# Nanobody substitutions at the surface of a Microviridae nonstructural protein

The target is a nonstructural protein, or possibly one domain of it, from unclassified Microviridae.

Target sequence: MKHVVCAVRDSAMGAYMRPFFVPSTGMAVRSFSDEVNRKGEDNAIASHPEDYEIWHVADFDDVSGAFVSPDVGCVRLARAKDLVKEAL

Starting nanobody (the binder), numbered sequentially along the chain: QVQLQESGGGLVQAGGSLRLSCAASAANLRFIEMGWYRQAPGKERAAAAAASLDGFTTAADSVKGRFTISRDNAKNTVYLQMNSLKPEDTAVYYCAAWRMFTNSGPYWGQGTQVTVSS

Here is the predicted structure of the unmutated complex.
């Protein structure tokens, strides 16, 4: 079975945060959008949306044990700043 | 704040079974991994089993074949079915959950005591 691997990129640091398994890239983007707009403490992404992006970095094959890159390399799925919702 | 609420611990005879549950109280948060750690008297806390958001599971060698982890992503809840319990399984069992989108360490439950009598 292949497992989707995503990571948040911190463009201010020029580095990726800890990667994680997720059911799909679509769910990763939806969850990232929810985090960008979540009120509360401990939310650097919501505080500085200009610095964060969500990326598809690999797939993991649990039969072979291999991480396989997407054909074109890592794929930026969304930028946090483009997901900020305005109050109506 | 995120709170993890464990339940299902208790006293059981060797060979018996228990089912632990842990629910996270934070709607609108996703946890990339939820799992169970245990700490026996005089020992360090050690991983017992974990489940990723996409359904991948791991278990410590000492519990493989006896413990089964599952999770309900819609409820932010993880379950540990413990079968064929042994006295050496006696420990405080802690739930742990890791949020998406942070490098911070996990949230921990307060623990639930499991005691297996011979």
């Amino acid at each position: 079975m292949k497992h989707v691997v995503c990571a948040v990129r911190d463009s201010a640091m020029g580095a990726y945060m800890r990667p994680f398994f997720v059911p799909s890239t679509g769910m990763a983007v939806r969850s990232f959008s929810d985090e960008v707009n979540r009120k509360g403490e401990d939310n650097a992404i919501a505080s500085h949306p200009e610095d964060y992006e969500i990326w598809h970095v690999a797939d993991f094959d649990d039969v072979s044990g291999a991480f396989v890159s997407p054909d074109v390399g890592c794929v930026r799925l969304a930028r946090a700043k483009d997901l900020v919702k305005e109050a109506l | 704040q995120v709170q993890l609420q464990e339940s299902g611990g208790g006293l059981v005879q060797a060979g018996g079974s228990l089912r632990l549950s842990c629910a996270a109280s934070a709607a609108n948060l996703r946890f990339i991994e939820m799992g169970w750690y245990r700490q026996a008297p005089g020992k360090e806390r050690a991983a017992a089993a974990a489940a990723s958001l996409d359904g991948f599971t791991t278990a410590a060698d000492s519990v493989k074949g006896r413990f089964t982890i599952s999770r309900d992503n819609a409820k932010n809840t993880v379950y540990l079915q413990m079968n064929s319990l042994k006295p050496e399984d006696t420990a405080v069992y802690y739930c742990a959950a890791w949020r998406m989108f942070t490098n911070s360490g996990p949230y921990w439950g307060q623990g639930t005591q499991v005691t297996v009598s011979s």

All structures and binding changes described here were predicted by computation, not measured.

## The charged patch around target Arg38

The first mutant carried Asn28→Asp + Arg99→Lys. In CDR1, Asn28 had no stable contact. In CDR3, Arg99 formed salt bridges with target Glu35 and Asp42 and a hydrogen bond to the Asp42 backbone, but lay near the like charge of target Arg38. The predicted effect was positive, and the mutant became the parent. Asp28 grazed Arg38, while Lys99 kept only the Glu35 bridge and stayed near Arg38; binder Arg30 lost contact with target Met27. An acid near Arg38 may have eased the repulsion, although neither substitution was tested alone.

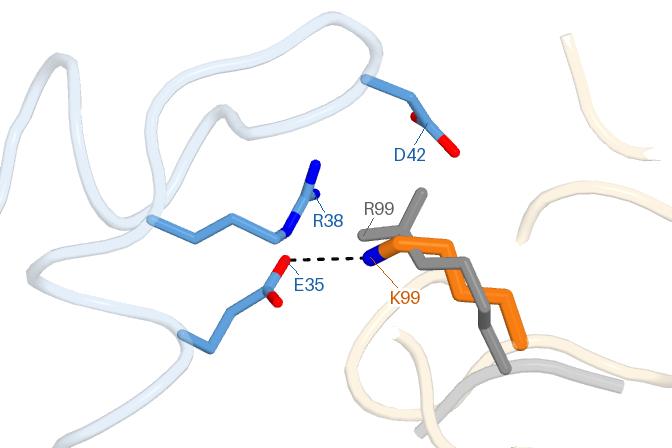
Arg99→Lys near target Glu35, Arg38 and Asp42, with the old side chain gray, the new one orange and target residues blue. Throughout, dashed lines are the polar contacts of just the one model drawn; the text counts only contacts that most of the models share.

## Nonpolar contacts at target Met27 and Phe20

Leu53→Phe enlarged a CDR2 residue that rested on target Met27. Predicted binding was much weaker. No reliable complex emerged, leaving no contacts to explain why; the ring may have fitted poorly in this parent.

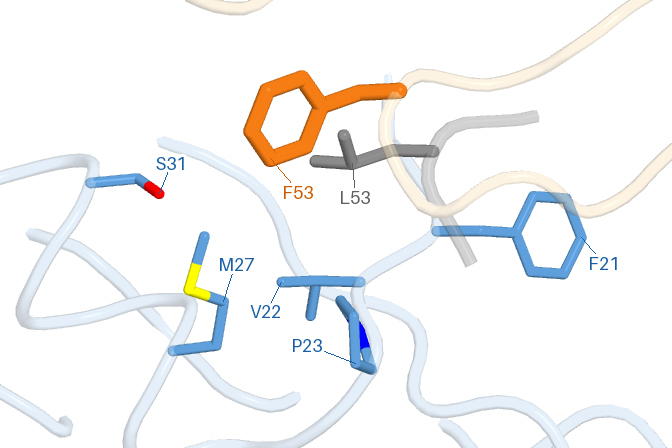
Leu53→Phe beside target Phe21, Val22, Pro23, Met27 and Ser31.

Leu53→Ile + Tyr107→Phe changed the same Met27 contact and removed the hydroxyl from a CDR3 residue that brushed target Asp42. The pair was predicted to be strongly deleterious. The binder could not be placed with confidence, and the two effects could not be separated.

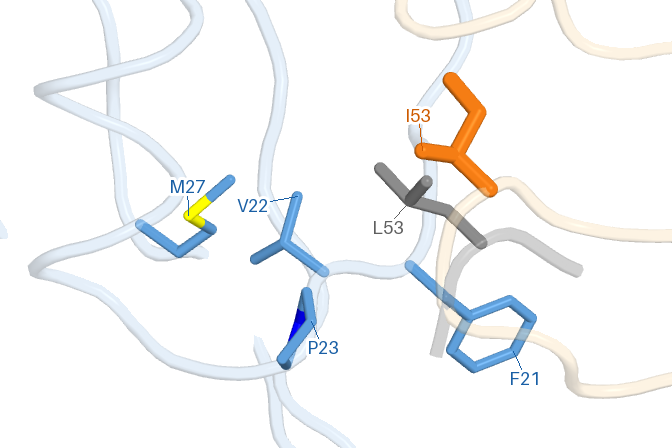
Leu53→Ile beside target Phe21, Val22, Pro23 and Met27.

Leu53→Ile + Phe101→Leu also altered the CDR3 ring that nestled among target Val8, Phe20, Ser31, Phe32, Glu35 and Ile45. This was a far poorer predicted binder, again with an uncertain binding mode. Leucine might have underfilled that largely nonpolar pocket, but Ile53 could equally have been responsible.

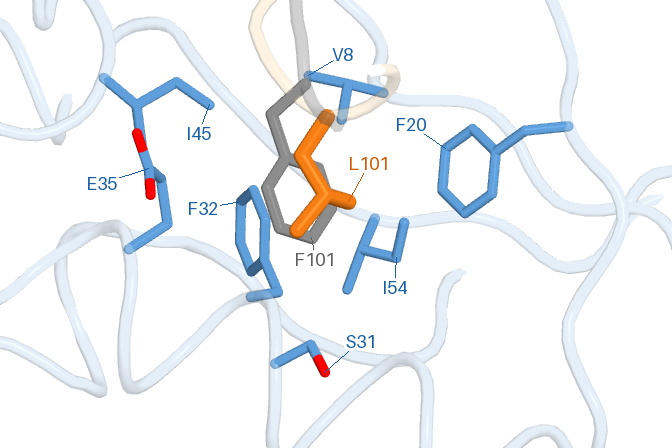
Phe101→Leu among target Val8, Phe20, Ser31, Phe32, Glu35 and Ile45.

In Ile32→Met + Ser104→Asn, the original CDR1 isoleucine lay against target Arg18 and Phe20, and the CDR3 serine's backbone hydrogen-bonded to Arg18. The change was expected to hurt badly. Both side chains grew, so crowding was possible, but there was no dependable model in which to check.

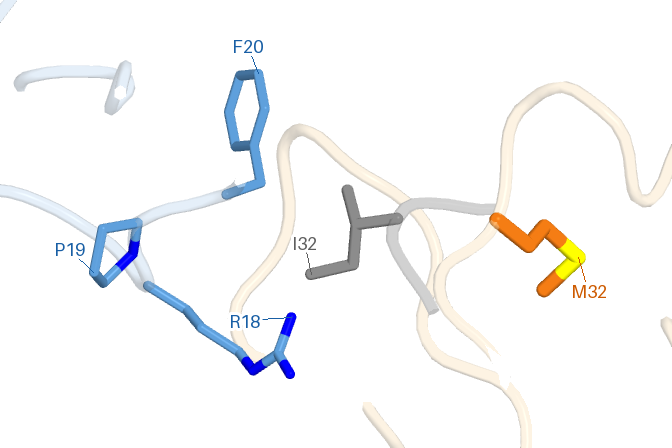
Ile32→Met beside target Arg18, Pro19 and Phe20.

## Target Phe21, Asp34 and their surroundings

Ser52→Ala removed a hydroxyl from a CDR2 residue lying against target Phe21. It was predicted to be beneficial and was carried forward. Alanine kept the same contact. The serine had made no hydrogen bond to the target, so a methyl group probably suited the aromatic surface better, sparing the cost of stripping water from a polar group.

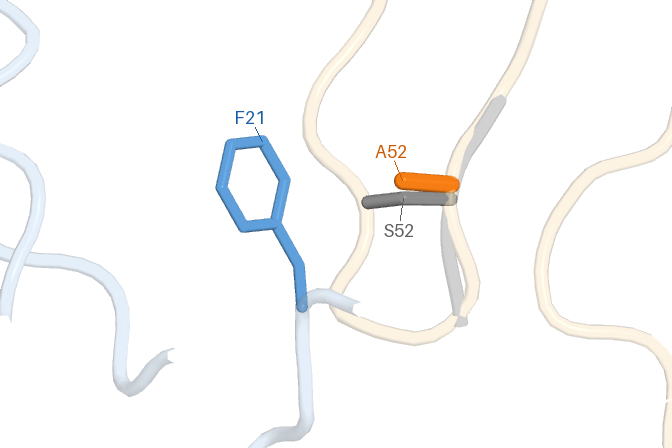
Ser52→Ala against target Phe21.

Arg30→Tyr replaced a CDR1 residue that now hydrogen-bonded to target Ser31 and formed a salt bridge with target Asp34. The predicted effect was negative. Tyrosine leaned on target Met27 and Ser31 and hydrogen-bonded to Asp34, but these neutral contacts apparently did not repay the lost charge pair.

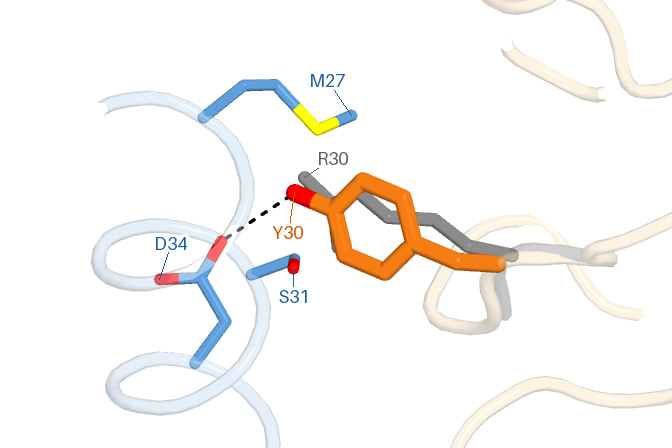
Arg30→Tyr near target Met27, Ser31 and Asp34.

Trp98→Leu shrank a CDR3 residue that only skimmed target Arg18. Predicted binding became much weaker. Leu98 pressed against Arg18, and the binder's Lys99 backbone gained a hydrogen bond to it. However, binder Leu29 left target Arg38, and binder Arg30 lost its bonds to target Ser31 and Asp34. The cost therefore seemed to come indirectly, through a shift of CDR1 in this parent.

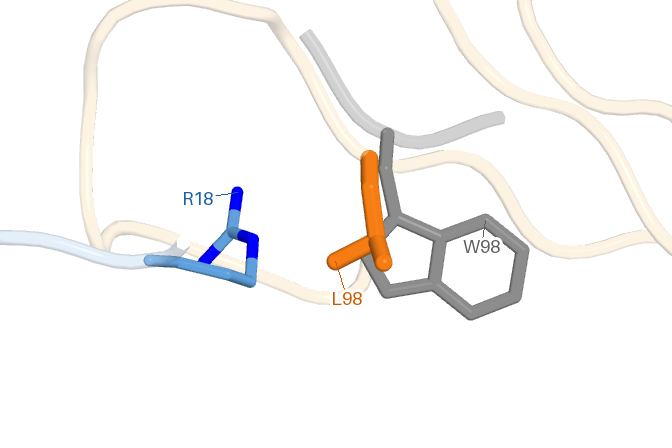
Trp98→Leu beside target Arg18.

Leu53→Phe was tried again on the Ala52 parent, where the leucine touched target Pro23 and Met27. The predicted effect was strongly negative, with no trustworthy complex. Evidently Ala52 was not enough to accommodate the ring.

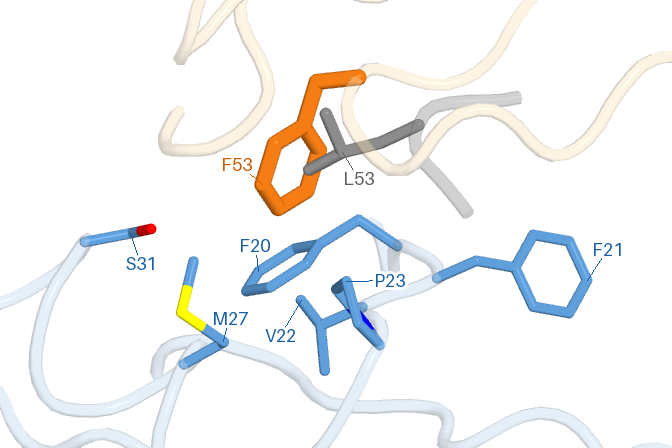
Leu53→Phe near target Phe20 through Pro23, Met27 and Ser31.

Phe56→Ser removed a CDR2 ring that contacted target His3, Phe21, Phe60 and Asp62. This mutant was a much poorer predicted binder. Its placement was uncertain, but a small polar side chain probably could not cover such a broad, aromatic patch.

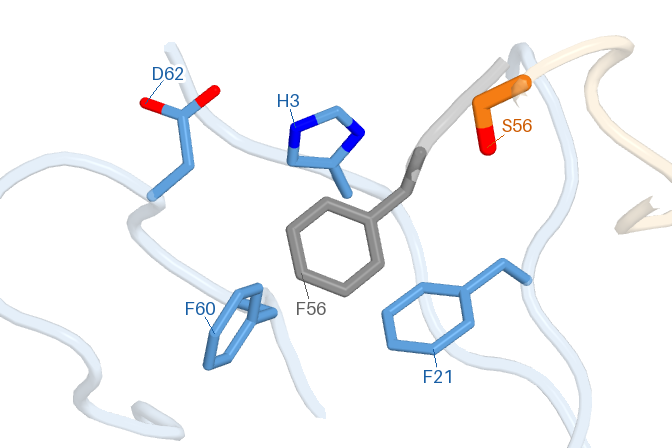
Phe56→Ser near target His3, Phe21, Phe60 and Asp62.

## The target segment from Arg18 to Pro23

The next mutant combined Ile32→Gly + Leu53→Phe + Ser104→Asp + Gly105→Pro. Ile32 had lain on target Arg18 and Phe20, and Leu53 on target Pro23 and Met27. Ser104 now only brushed Arg18, and Gly105 had no lasting contact. Predicted binding was stronger, and all four substitutions entered the parent.

Gly32 just reached Phe20, while Phe53 settled on target Val22 and Pro23. The backbones of binder Asp104 and Lys99 hydrogen-bonded to Arg18; Pro105 made no stable contact, and binder Phe101 lost target Ile45. Because Phe53 alone had been deleterious in the same parent, its effect evidently depended on the other substitutions. Gly32 may have allowed a different fit, Asp104 may have complemented the arginine's charge, and Pro105 may have stiffened CDR3, but none was isolated.

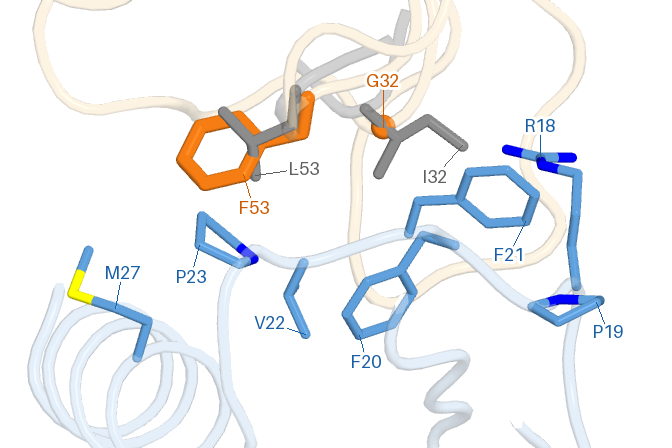
Leu53→Phe and Ile32→Gly along target Arg18 through Pro23, with Met27.

Asp28→Asn + Gly32→Ile + Phe53→Leu + Lys99→Arg restored four starting residues. In the parent, these positions respectively touched target Arg38, Phe20, Val22 with Pro23, and Arg18. The reversion was expected to hurt. Asn28 only grazed Arg38, Ile32 returned to Arg18 and Phe20, Leu53 moved to target Met27, and Arg99 bridged to target Glu35. Binder Met100, Phe101 and Asn103 also gained contacts, while Trp98 lost its contact. The gains did not help overall, and the contacts offered no clear explanation.

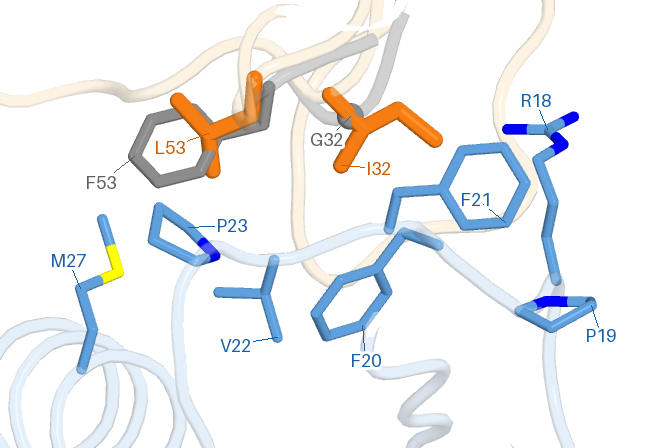
Phe53→Leu and Gly32→Ile along target Arg18 through Pro23, with Met27.

## The CDR2 and CDR3 contact surfaces

Leu29→Asn + Ala52→Ile + Phe56→Leu + Met100→Leu changed residues resting, respectively, on target Arg38, Phe21, the His3–Phe21–Phe60–Asp62 patch, and Phe20. The set was predicted to be highly deleterious. Ile52 and Leu100 kept their partners, but Asn29 hardly reached Arg38, Leu56 retained only His3, and binder Trp98 left target Arg18. Losing the ring at 56 was a plausible cause, consistent with the serine mutant, though the others may have contributed.

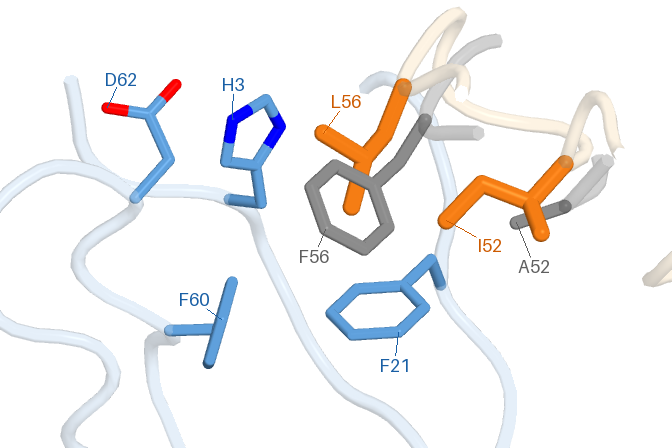
Phe56→Leu and Ala52→Ile near target His3, Phe21, Phe60 and Asp62.

Asp54→Ser + Phe101→Tyr + Asn103→Asp + Asp104→Asn altered polar groups in both loops. Asp54 had hydrogen-bonded to target His3 and lain along target Phe21, Val22 and Pro23, and Phe101 occupied its pocket. Asn103 touched target Met17 and bonded to the target Arg18 backbone, while Asp104 bonded to Arg18 through its own backbone. Predicted binding fell sharply.

Tyr101 added hydrogen bonds to target Ser31 and reached target Ile45, and Asp103 kept the asparagine's contacts. However, Ser54 lost His3, Asn104 disengaged, and binder Phe53 left Val22. Binder Lys99 traded its bond with Arg18 for one with the target Asp42 backbone. These losses may have outweighed the new bonds, but no single substitution could be blamed.

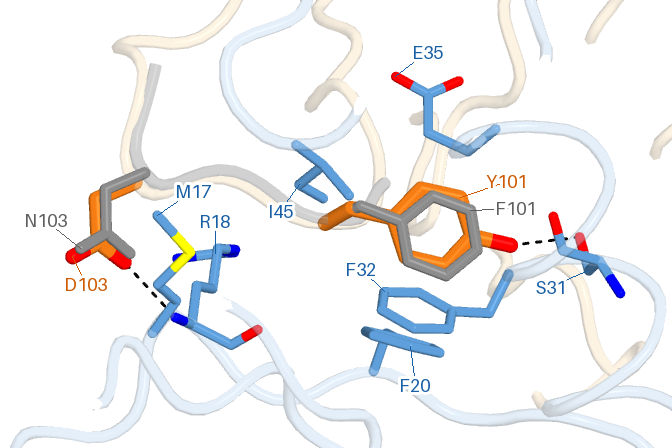
Phe101→Tyr and Asn103→Asp near target Met17, Arg18, Phe20, Ser31, Phe32, Glu35 and Ile45.

Trp98→Leu was repeated in the current parent, where the tryptophan lay firmly on target Arg18. It was predicted to be roughly neutral and was not kept. Leucine preserved that contact, and this time CDR1 lost nothing, suggesting that the earlier penalty depended on the surrounding sequence.

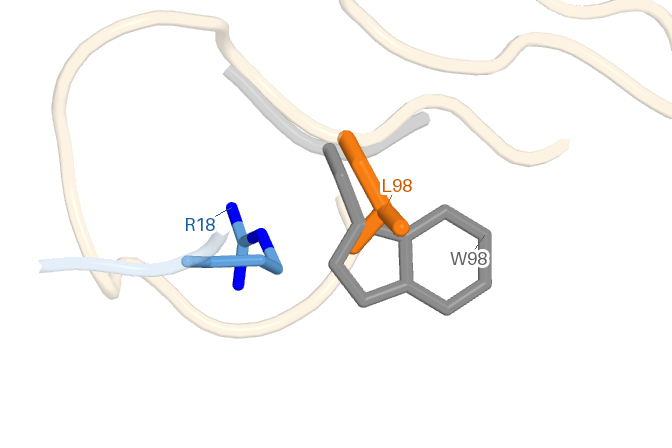
Trp98→Leu against target Arg18.

Asp54→Glu lengthened the acid that bonded to target His3 and fitted against target Phe21, Val22 and Pro23. The predicted effect was large and negative. Glutamate kept the hydrogen bond and the Phe21 contact but lost Val22 and Pro23. The extra methylene probably spoiled a close fit, so preserving charge was not enough.

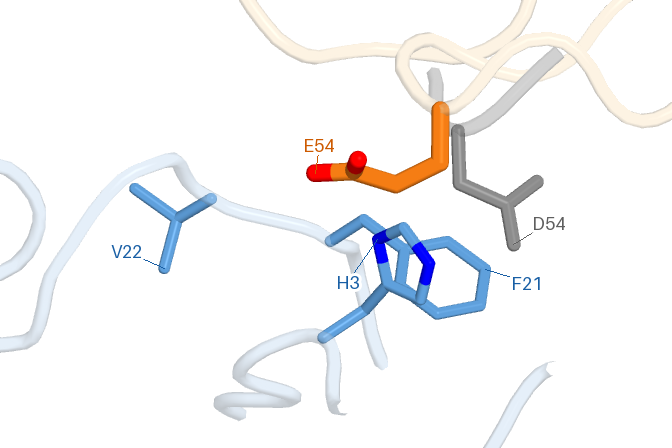
Asp54→Glu near target His3, Phe21 and Val22, with the old binder superimposed on the new pose.

Phe101→Leu + Asn103→Gln changed the pocket residue and the amide that touched target Met17 and the Arg18 backbone. The pair was expected to hurt considerably. Leu101 lost target Ser31 but kept its other neighbors, while Gln103 retained the old contacts and added a bond to Arg18 through its own backbone. Poorer pocket filling was a likely reason, although strain from the longer amide could not be excluded.

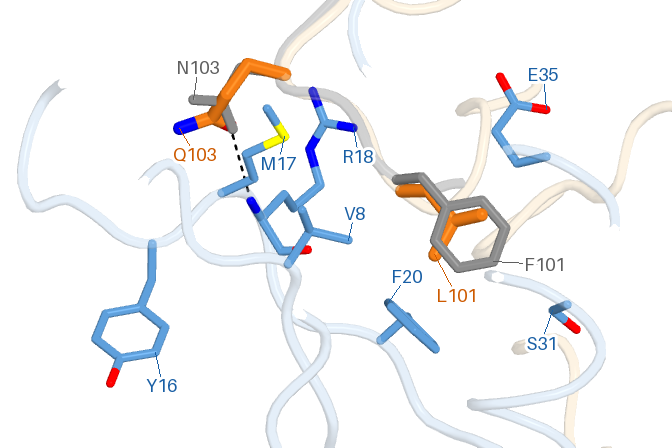
Phe101→Leu and Asn103→Gln near target Val8, Met17, Arg18, Phe20, Ser31 and Glu35.

Thr102→Ser removed a methyl group from a CDR3 residue whose backbone hydrogen-bonded to target Arg18. Predicted binding was essentially unchanged, and the parent was retained. Serine kept the bond, although binder Lys99 lost its own to Arg18. The methyl probably mattered little because the contact ran through the main chain.

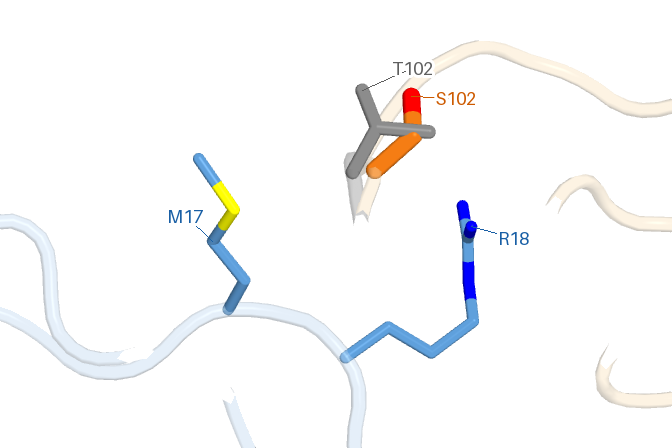
Thr102→Ser beside target Met17 and Arg18.

## The resulting design

The best design carried Asn28→Asp + Ile32→Gly + Ser52→Ala + Leu53→Phe + Arg99→Lys + Ser104→Asp + Gly105→Pro. It was a far better predicted binder than the starting nanobody, with a confidently modelled interface.

Final sequence: QVQLQESGGGLVQAGGSLRLSCAASAADLRFGEMGWYRQAPGKERAAAAAAAFDGFTTAADSVKGRFTISRDNAKNTVYLQMNSLKPEDTAVYYCAAWKMFTNDPPYWGQGTQVTVSS

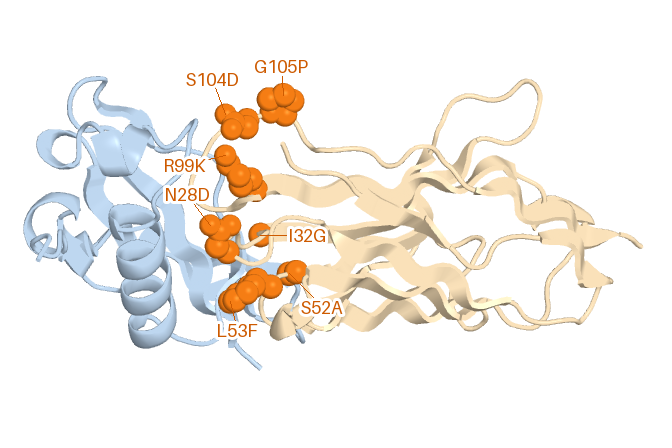
The final complex, with the target pale blue, the binder pale orange and side chains that differ from the start as orange spheres.

## What the target favors

In CDR2, the predictions favored a small nonpolar residue at 52 against target Phe21, a short acid at 54 beside target His3, and an aromatic ring at 56 reaching target Phe60. Phe53 suited target Val22 and Pro23 only when it arrived with Gly32, Asp104 and Pro105.

In CDR3, the favored designs placed Phe101 in the pocket lined by target Val8, Phe20 and Phe32, and held target Arg18 with backbone hydrogen bonds, supported by Asn103. Serine was tolerated at 102, as was leucine at 98 in the final background. In CDR1, they paired a positive charge at 30 with target Asp34 and set Asp28 and Leu29 against target Arg38.

The predictions argued against lengthening Asp54, replacing Arg30 with tyrosine, or shrinking the ring at 56. They also discouraged leucine at 101, though it was never tested alone. Extra contacts did not guarantee stronger predicted binding, and a substitution's effect in one parent did not always hold in another.